User: The target is a DUF1801 domain-containing protein: MLRRLRRTIQAAAPDAEEVLSYGMPAFRQRRILVYFAAFKDHCSLFVGSAGVRRQFSAELGPFMTGKGTARFTPDRPLPARLVTRIVKARVAEIAVRRAT

The starting antibody Fv, with heavy (HC) and light (LC) chains each numbered sequentially, is: VH: DVQLQESGPSLVKPSQTLSLTCSVTGDVSGYQMDSWIRKFPGNRLEYMGYVFFEEMRKYNPSLKSRISITRDTSKNQYYLDLNSVTTEDTATYYCANTNPKYWGQGTLVTVSA VL: DIVLTQSPATLSVTPGNSVSLSCRASQSIGYDLHWYQQKSHESPRLLIKYADESESGIPSRFSGSGSGTDFTLSINSVETEDFGMYFCQQDQPTPITFGGGTKLEIK

A model of the two together, with the target as the first chain:
Amino acid sequence: MLRRLRRTIQAAAPDAEEVLSYGMPAFRQRRILVYFAAFKDHCSLFVGSAGVRRQFSAELGPFMTGKGTARFTPDRPLPARLVTRIVKARVAEIAVRRAT
Amino acid sequence: DVQLQESGPSLVKPSQTLSLTCSVTGDVSGYQMDSWIRKFPGNRLEYMGYVFFEEMRKYNPSLKSRISITRDTSKNQYYLDLNSVTTEDTATYYCANTNPKYWGQGTLVTVSA
Amino acid sequence: DIVLTQSPATLSVTPGNSVSLSCRASQSIGYDLHWYQQKSHESPRLLIKYADESESGIPSRFSGSGSGTDFTLSINSVETEDFGMYFCQQDQPTPITFGGGTKLEIK
Repeated sequence: MLRRLRRTIQAAAPDAEEVLSYGMPAFRQRRILVYFAAFKDHCSLFVGSAGVRRQFSAELGPFMTGKGTARFTPDRPLPARLVTRIVKARVAEIAVRRAT
Repeated sequence: DVQLQESGPSLVKPSQTLSLTCSVTGDVSGYQMDSWIRKFPGNRLEYMGYVFFEEMRKYNPSLKSRISITRDTSKNQYYLDLNSVTTEDTATYYCANTNPKYWGQGTLVTVSA
Repeated sequence: DIVLTQSPATLSVTPGNSVSLSCRASQSIGYDLHWYQQKSHESPRLLIKYADESESGIPSRFSGSGSGTDFTLSINSVETEDFGMYFCQQDQPTPITFGGGTKLEIK
């Protein structure tokens, strides 16, 4: 279930590393890009940036549950293009903040 | 801009359940780890546990099955239940979030006969 | 459990001088080490995450370094508002642990 998500993130952020942060799977490129996890009947993605979440709020809306976690299934996956755009936006955001 | 506030009893008797509420207000940007942390007399901090992704719960093994952390997203609250307390559970209890960046002001709970 | 040993337990310093606080992990934790400040009657404040990443709004006189087992929090030109307790925390959830703290006090 998560293999396609991982491939999409890796393609969008080739320098990112898959890590565990607080025991949660994540991709990190200097800072955390996203958290993700598989559960019994769904997968979840959390984008840690409020700015990125606001930028994509309309497209994320159908998947959102609770406090900004996107829930998806094999029957209703997150579109690969959406994931790519989110990851690239987060990478760009991190690059700007490092300018100090 | 996130604010957290603990509420609940300041005195609990041994063998009872300690129940605390964390109320969350403001923009919940950043990572969403709904955590409980306590500080014992003598400045020792203990990470009690957290909830992430609504279904991922991680508890400190030293608390075993005594601890439960639950949330009610419709009220923007999450809760600590600590069963079968003893005087050794006397501490300042903090709710906290994300790495944790945001902390409540803390509430002292005394366990005394 | 991963034990974090902070030294010294107490550090006396005259404002304007620089100090370094040590945190040693009982096993390698990579960069997964975070630093907090706690002043009397206040909640802890996150200073440094992932060993060397300053949290937003933290004065530049605070910096972190290290990896693996040996970590350092540096405070250049200590100011009077910096006195208080400093804790390190590692984030492996088996369980997440804190160091015993270093008290920074006026000399």

All structures and binding outcomes here are computed predictions, not measurements.

The first variant combines HC E55L and HC P100Y. HC E55 rests against target F39, and HC P100 grazes target Y22. Do these changes make the antibody bind better?

Expert: No, it is predicted to bind far worse. The variant has no reliable pose, so contacts cannot explain the loss, and neither change can be blamed alone. The starting design remains the running best.

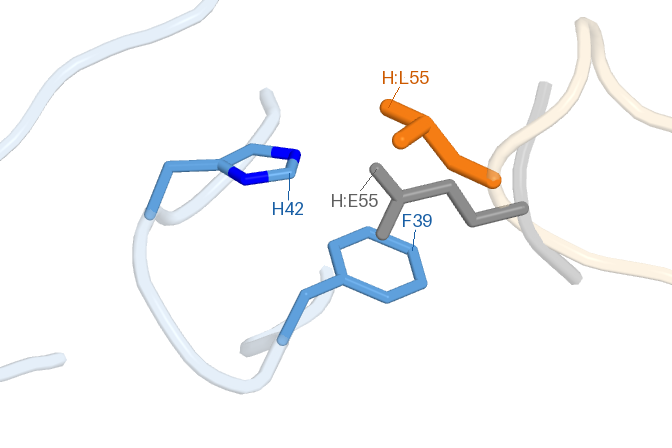
HC E55L overlaid on the earlier pose near target F39 and H42, with the old side chain gray, the new one orange and target residues blue. Each close-up shows one of several predicted models, with close polar atoms joined by dashes; some don't hold up in repeat predictions, and the text doesn't count them.

User: HC F53, in CDR-H2, lies against target F46 and T69. With HC F53L, would the complex be more or less stable?

Expert: Less stable, by prediction. Leucine keeps target F46 but loses T69, and HC N99 loses some contact with target Y22. The larger aromatic ring probably spans this patch better, so phenylalanine stays.

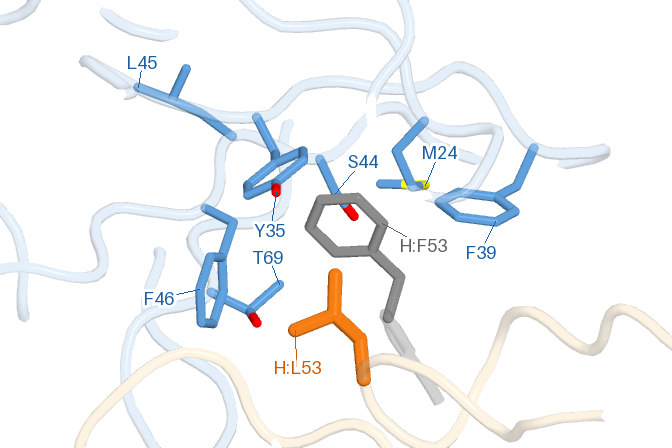
HC F53L amid target M24, Y35, F46 and T69.

User: HC G30 skims target G48 and R53, while LC I96 sits against target Y22. Do HC G30N and LC I96Y together push affinity up or down?

Expert: Sharply down, in the prediction. No dependable bound arrangement emerges, and this pair alone cannot show which change is responsible. Neither is kept.

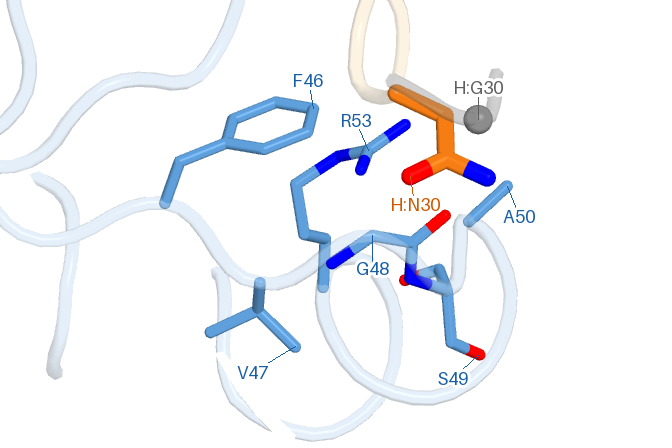
HC G30N overlaid on the earlier pose near target G48, S49 and R53.

User: Does LC I96Y alone, replacing that CDR-L3 contact with target Y22, improve binding?

Expert: No, predicted binding is far worse, again without a trustworthy pose. This change is enough to do the damage without HC G30N. Several residues from both chains surround target Y22, so a bulky tyrosine may overcrowd its pocket. Isoleucine stays.

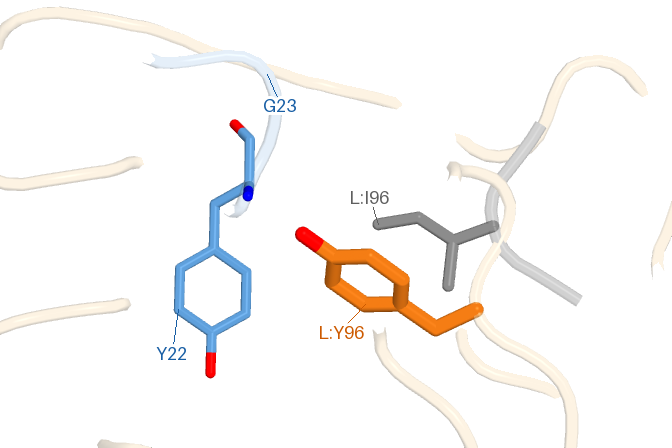
LC I96Y beside target Y22 and G23.

User: HC P100, in CDR-H3, only brushes target Y22. Would HC P100M make the complex more or less stable?

Expert: About equally stable, as modelled. Methionine settles against target Y22 and the pose shifts, letting HC S29 and HC Y31 hydrogen-bond to target G68 and K67, respectively. However, HC N99 loses its hydrogen bonds to target Y22, and HC Y31 leaves target Y35. The gains and losses seem to cancel, and the change is not kept.

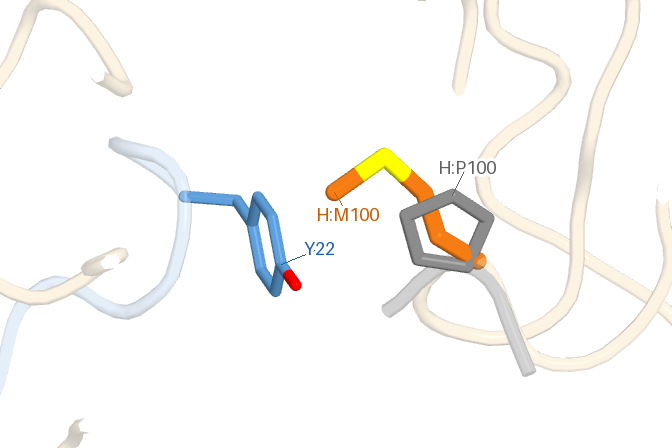
HC P100M next to target Y22.

User: LC E53, in CDR-L2, leans on target R31 and forms a salt bridge with it. Which way does LC E53K move affinity?

Expert: Neither way, the prediction suggests. Lysine still lies along target R31, but the salt bridge is gone. Since reversing the charge is tolerated, that bridge probably contributes little. The starting design is still the running best.

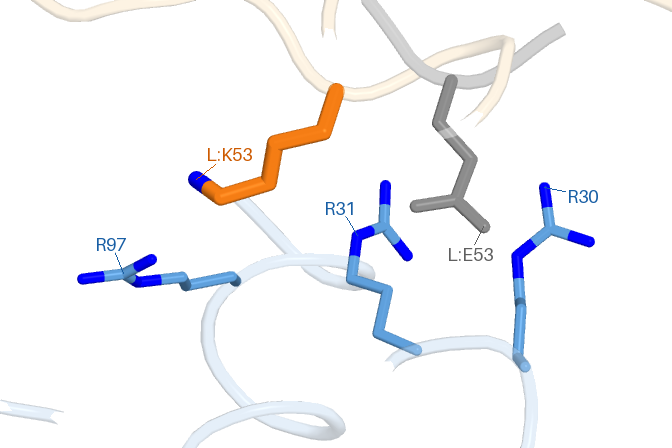
LC E53K near target R30, R31 and R97.

User: LC D32, in CDR-L1, makes a salt bridge with target R28. Does LC D32M give better binding?

Expert: Yes, predicted binding goes up, and this variant becomes the running best. Methionine nestles against target V19 and S21. Target R28 finds other partners, touching LC Y50 and pairing with LC E53, though HC N99 loses its packing against target Y22. The flexible nonpolar side chain likely adds buried surface at little cost, since the arginine can pair elsewhere.

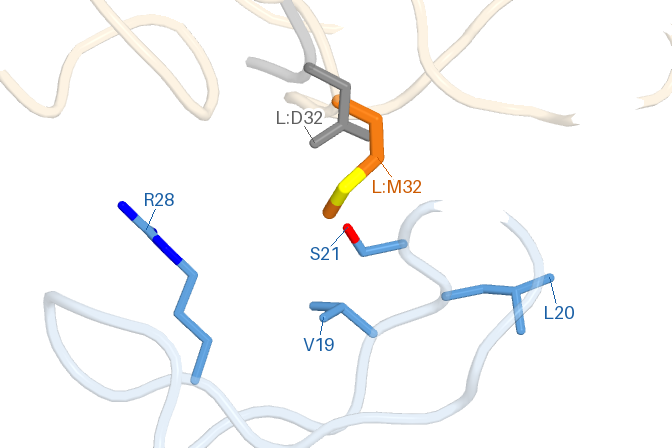
LC D32M with target V19, L20, S21 and R28.

User: HC D27 forms a salt bridge with target K67. LC Y50 hydrogen-bonds to target S21 and Y35 and touches R28 and I32. With HC D27Y and LC Y50R, is the complex more or less stable?

Expert: Much less stable, by prediction, so both are dropped. HC Y27 loses the bridge and merely grazes target A50 and R53. LC R50 keeps target I32, but loses both hydrogen bonds and brings a positive charge near target R28. LC D91 also loses its bond to the target Y22 backbone. Repulsion and lost polar contacts are plausible causes, though each change's share is unknown.

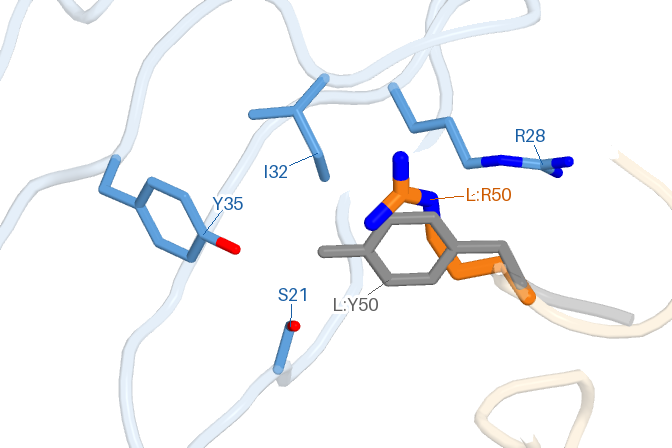
LC Y50R among target S21, R28, I32 and Y35.

User: LC Y31, in CDR-L1, has only a glancing contact with target E17. Does LC Y31D send affinity up or down?

Expert: In neither direction, as computed. Aspartate forms a salt bridge with target R28, but LC E53 loses its own, and LC D91 loses a hydrogen bond to target S21. This looks like an exchange of partners without net gain, and the running best stands.

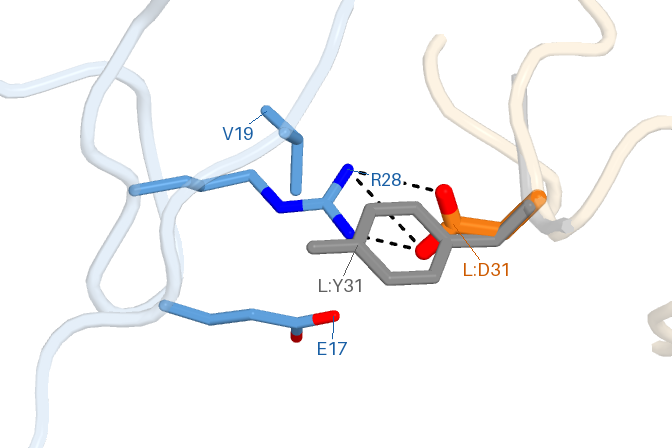
LC Y31D near target E17, V19 and R28.

User: In the running best, HC E55 touches target F39 and F46, hydrogen-bonds to target H42 and S44, and pairs with target R71. LC S56 has no lasting target contact. Do HC E55D and LC S56N improve binding?

Expert: No, the variant is predicted to bind worse and is set aside. Neither new residue holds a steady contact. HC E54 reaches target F39 and S44, and HC F53 meets target Y35, apparently without making up the loss.

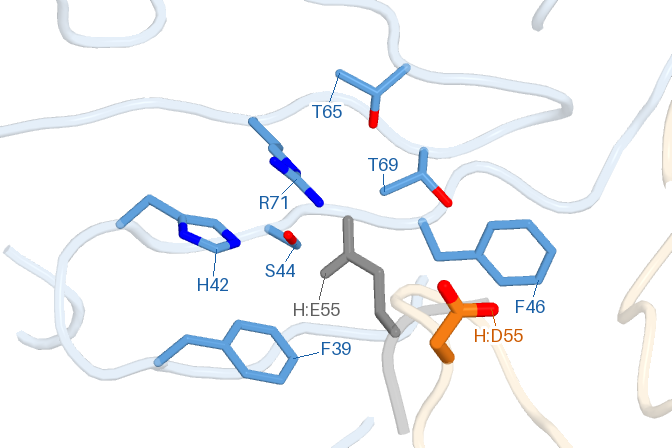
HC E55D with target F39, H42, S44 and R71.

User: If HC E55D alone went into that same network of contacts, would the complex be more or less stable?

Expert: Less stable in the prediction, even without the LC change. Aspartate again loses the network, despite HC E54 picking up target F39 and H42. It has glutamate's charge but is one methylene shorter, so reach probably matters here. Glutamate stays.

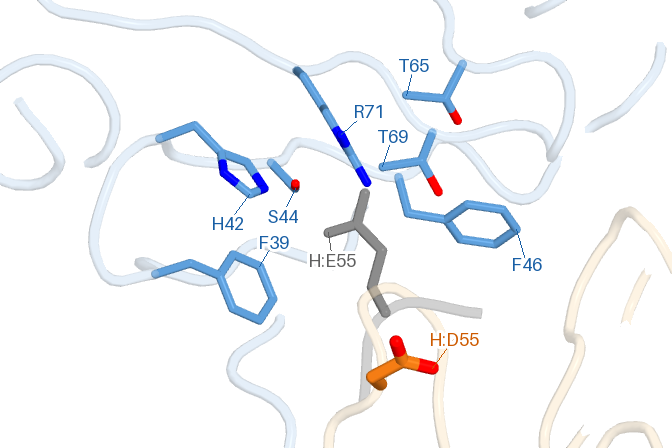
HC E55D near target H42, S44, F46 and R71.

User: HC G30 lightly touches target G48 and R53, and HC F52 presses against target M24, Y35 and F46. Do HC G30D and HC F52L push affinity up or down?

Expert: Up, by prediction, and both join LC D32M in the running best. HC D30 only skims target R53, and HC L52 keeps just target M24. However, HC F53 gains target M24 and Y35, while HC Y31 moves from target Y35 to K67. Target R28 loses its contacts with LC Y50 and LC E53. Leucine may give the neighboring ring room to settle, though this variant cannot separate the two changes.

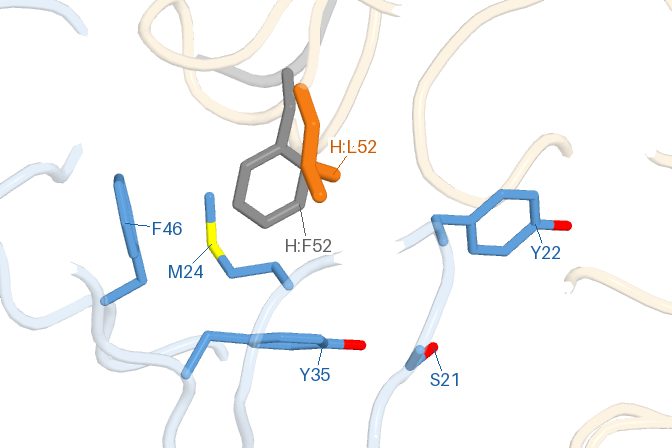
HC F52L beside target M24, Y35 and F46.

User: HC L52 now rests on target M24. Does reverting it with HC L52F, while keeping HC D30, improve binding?

Expert: No, modelled binding is worse. Phenylalanine regains target Y35 and F46, but HC F53 loses target M24, HC Y31 loses target K67, and HC Y47 loses target Y22. This isolates a benefit of leucine, which stays. It probably lets the surrounding residues fit better, despite touching less itself.

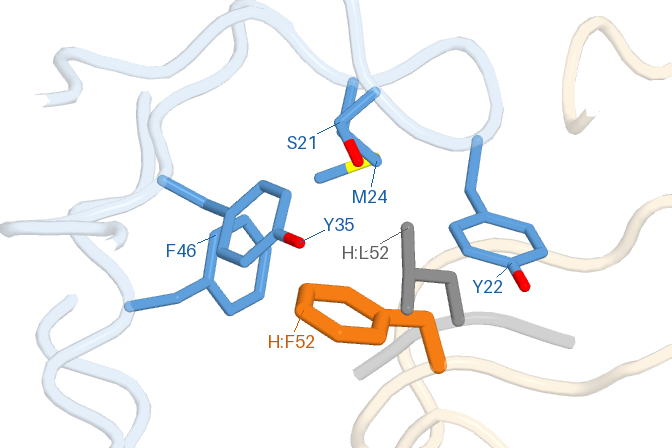
HC L52F with target Y22, M24, Y35 and F46.

User: HC L52 contacts target M24, and LC E53 lies along target R31. Would HC L52F with LC E53Q make the complex more or less stable?

Expert: Less stable, as computed, so neither is kept. Glutamine preserves the target R31 contact. HC F52 again covers target M24, Y35 and F46, while HC F53 loses the first two. The resemblance to the reversion alone points to phenylalanine as the likelier cause.

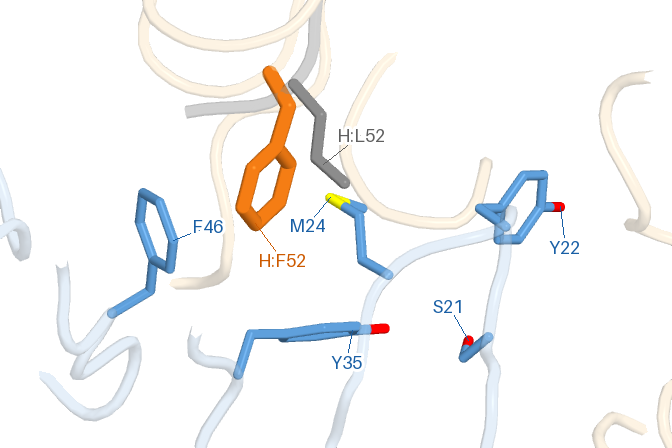
HC L52F near target M24, Y35 and F46.

User: HC Y31, in CDR-H1, leans against target K67, and LC E53 against target R31. Do HC Y31L and LC E53Q move affinity up or down?

Expert: Down, in the prediction, leaving the running best unchanged. HC L31 touches target Y35 instead of K67, and HC Y47 loses target Y22. LC Q53 keeps target R31 and adds a hydrogen bond to the target R30 backbone. Losing the tyrosine seems the likelier cause, given the earlier tolerance for lysine at LC 53, but neither change is isolated.

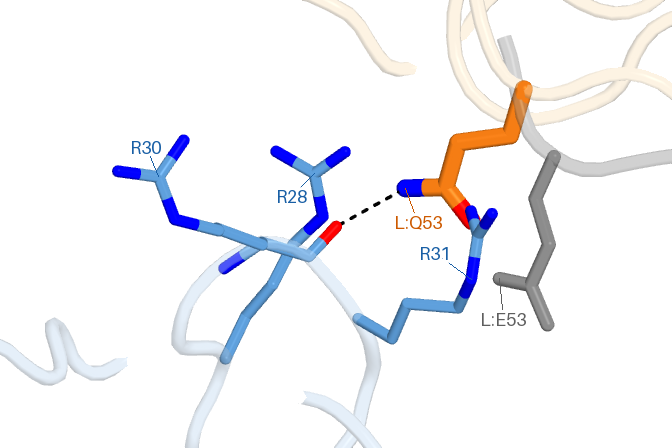
LC E53Q beside target R28, R30 and R31.

User: Which design is best overall, and what does this target want from a binder?

Expert: The best carries LC D32M, HC G30D and HC F52L: VH: DVQLQESGPSLVKPSQTLSLTCSVTGDVSDYQMDSWIRKFPGNRLEYMGYVLFEEMRKYNPSLKSRISITRDTSKNQYYLDLNSVTTEDTATYYCANTNPKYWGQGTLVTVSA VL: DIVLTQSPATLSVTPGNSVSLSCRASQSIGYMLHWYQQKSHESPRLLIKYADESESGIPSRFSGSGSGTDFTLSINSVETEDFGMYFCQQDQPTPITFGGGTKLEIK

It is predicted to bind far better than the start, with moderate confidence in its interface.

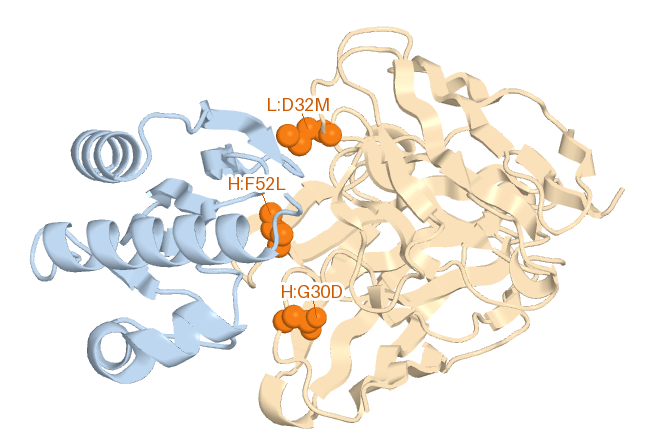
The whole final complex, with the target pale blue, the binder pale orange and side chains that differ from the start as orange spheres.

The predictions favor a snug pocket around target Y22, lined by HC M33, Y47 and Y50 and LC P93 and I96, with hydrogen bonds from HC N99, LC Q89 and LC D91. On the patch formed by target M24, Y35 and F46, they favor leucine at HC 52 beside an aromatic ring at HC 53. HC 55 does best with glutamate, long enough to reach target H42, S44 and R71, and LC 32 with nonpolar methionine against target V19 and S21.

Tyrosines at LC 50 and HC 31 look worth keeping, though that evidence comes from paired changes, and the contribution of HC D30 is unresolved. LC 31 and LC 53 appear tolerant. The predictions argue against tyrosine's bulk at LC 96, phenylalanine at HC 52, smaller side chains at HC 53 and HC 55, and possibly a positive charge facing target R28.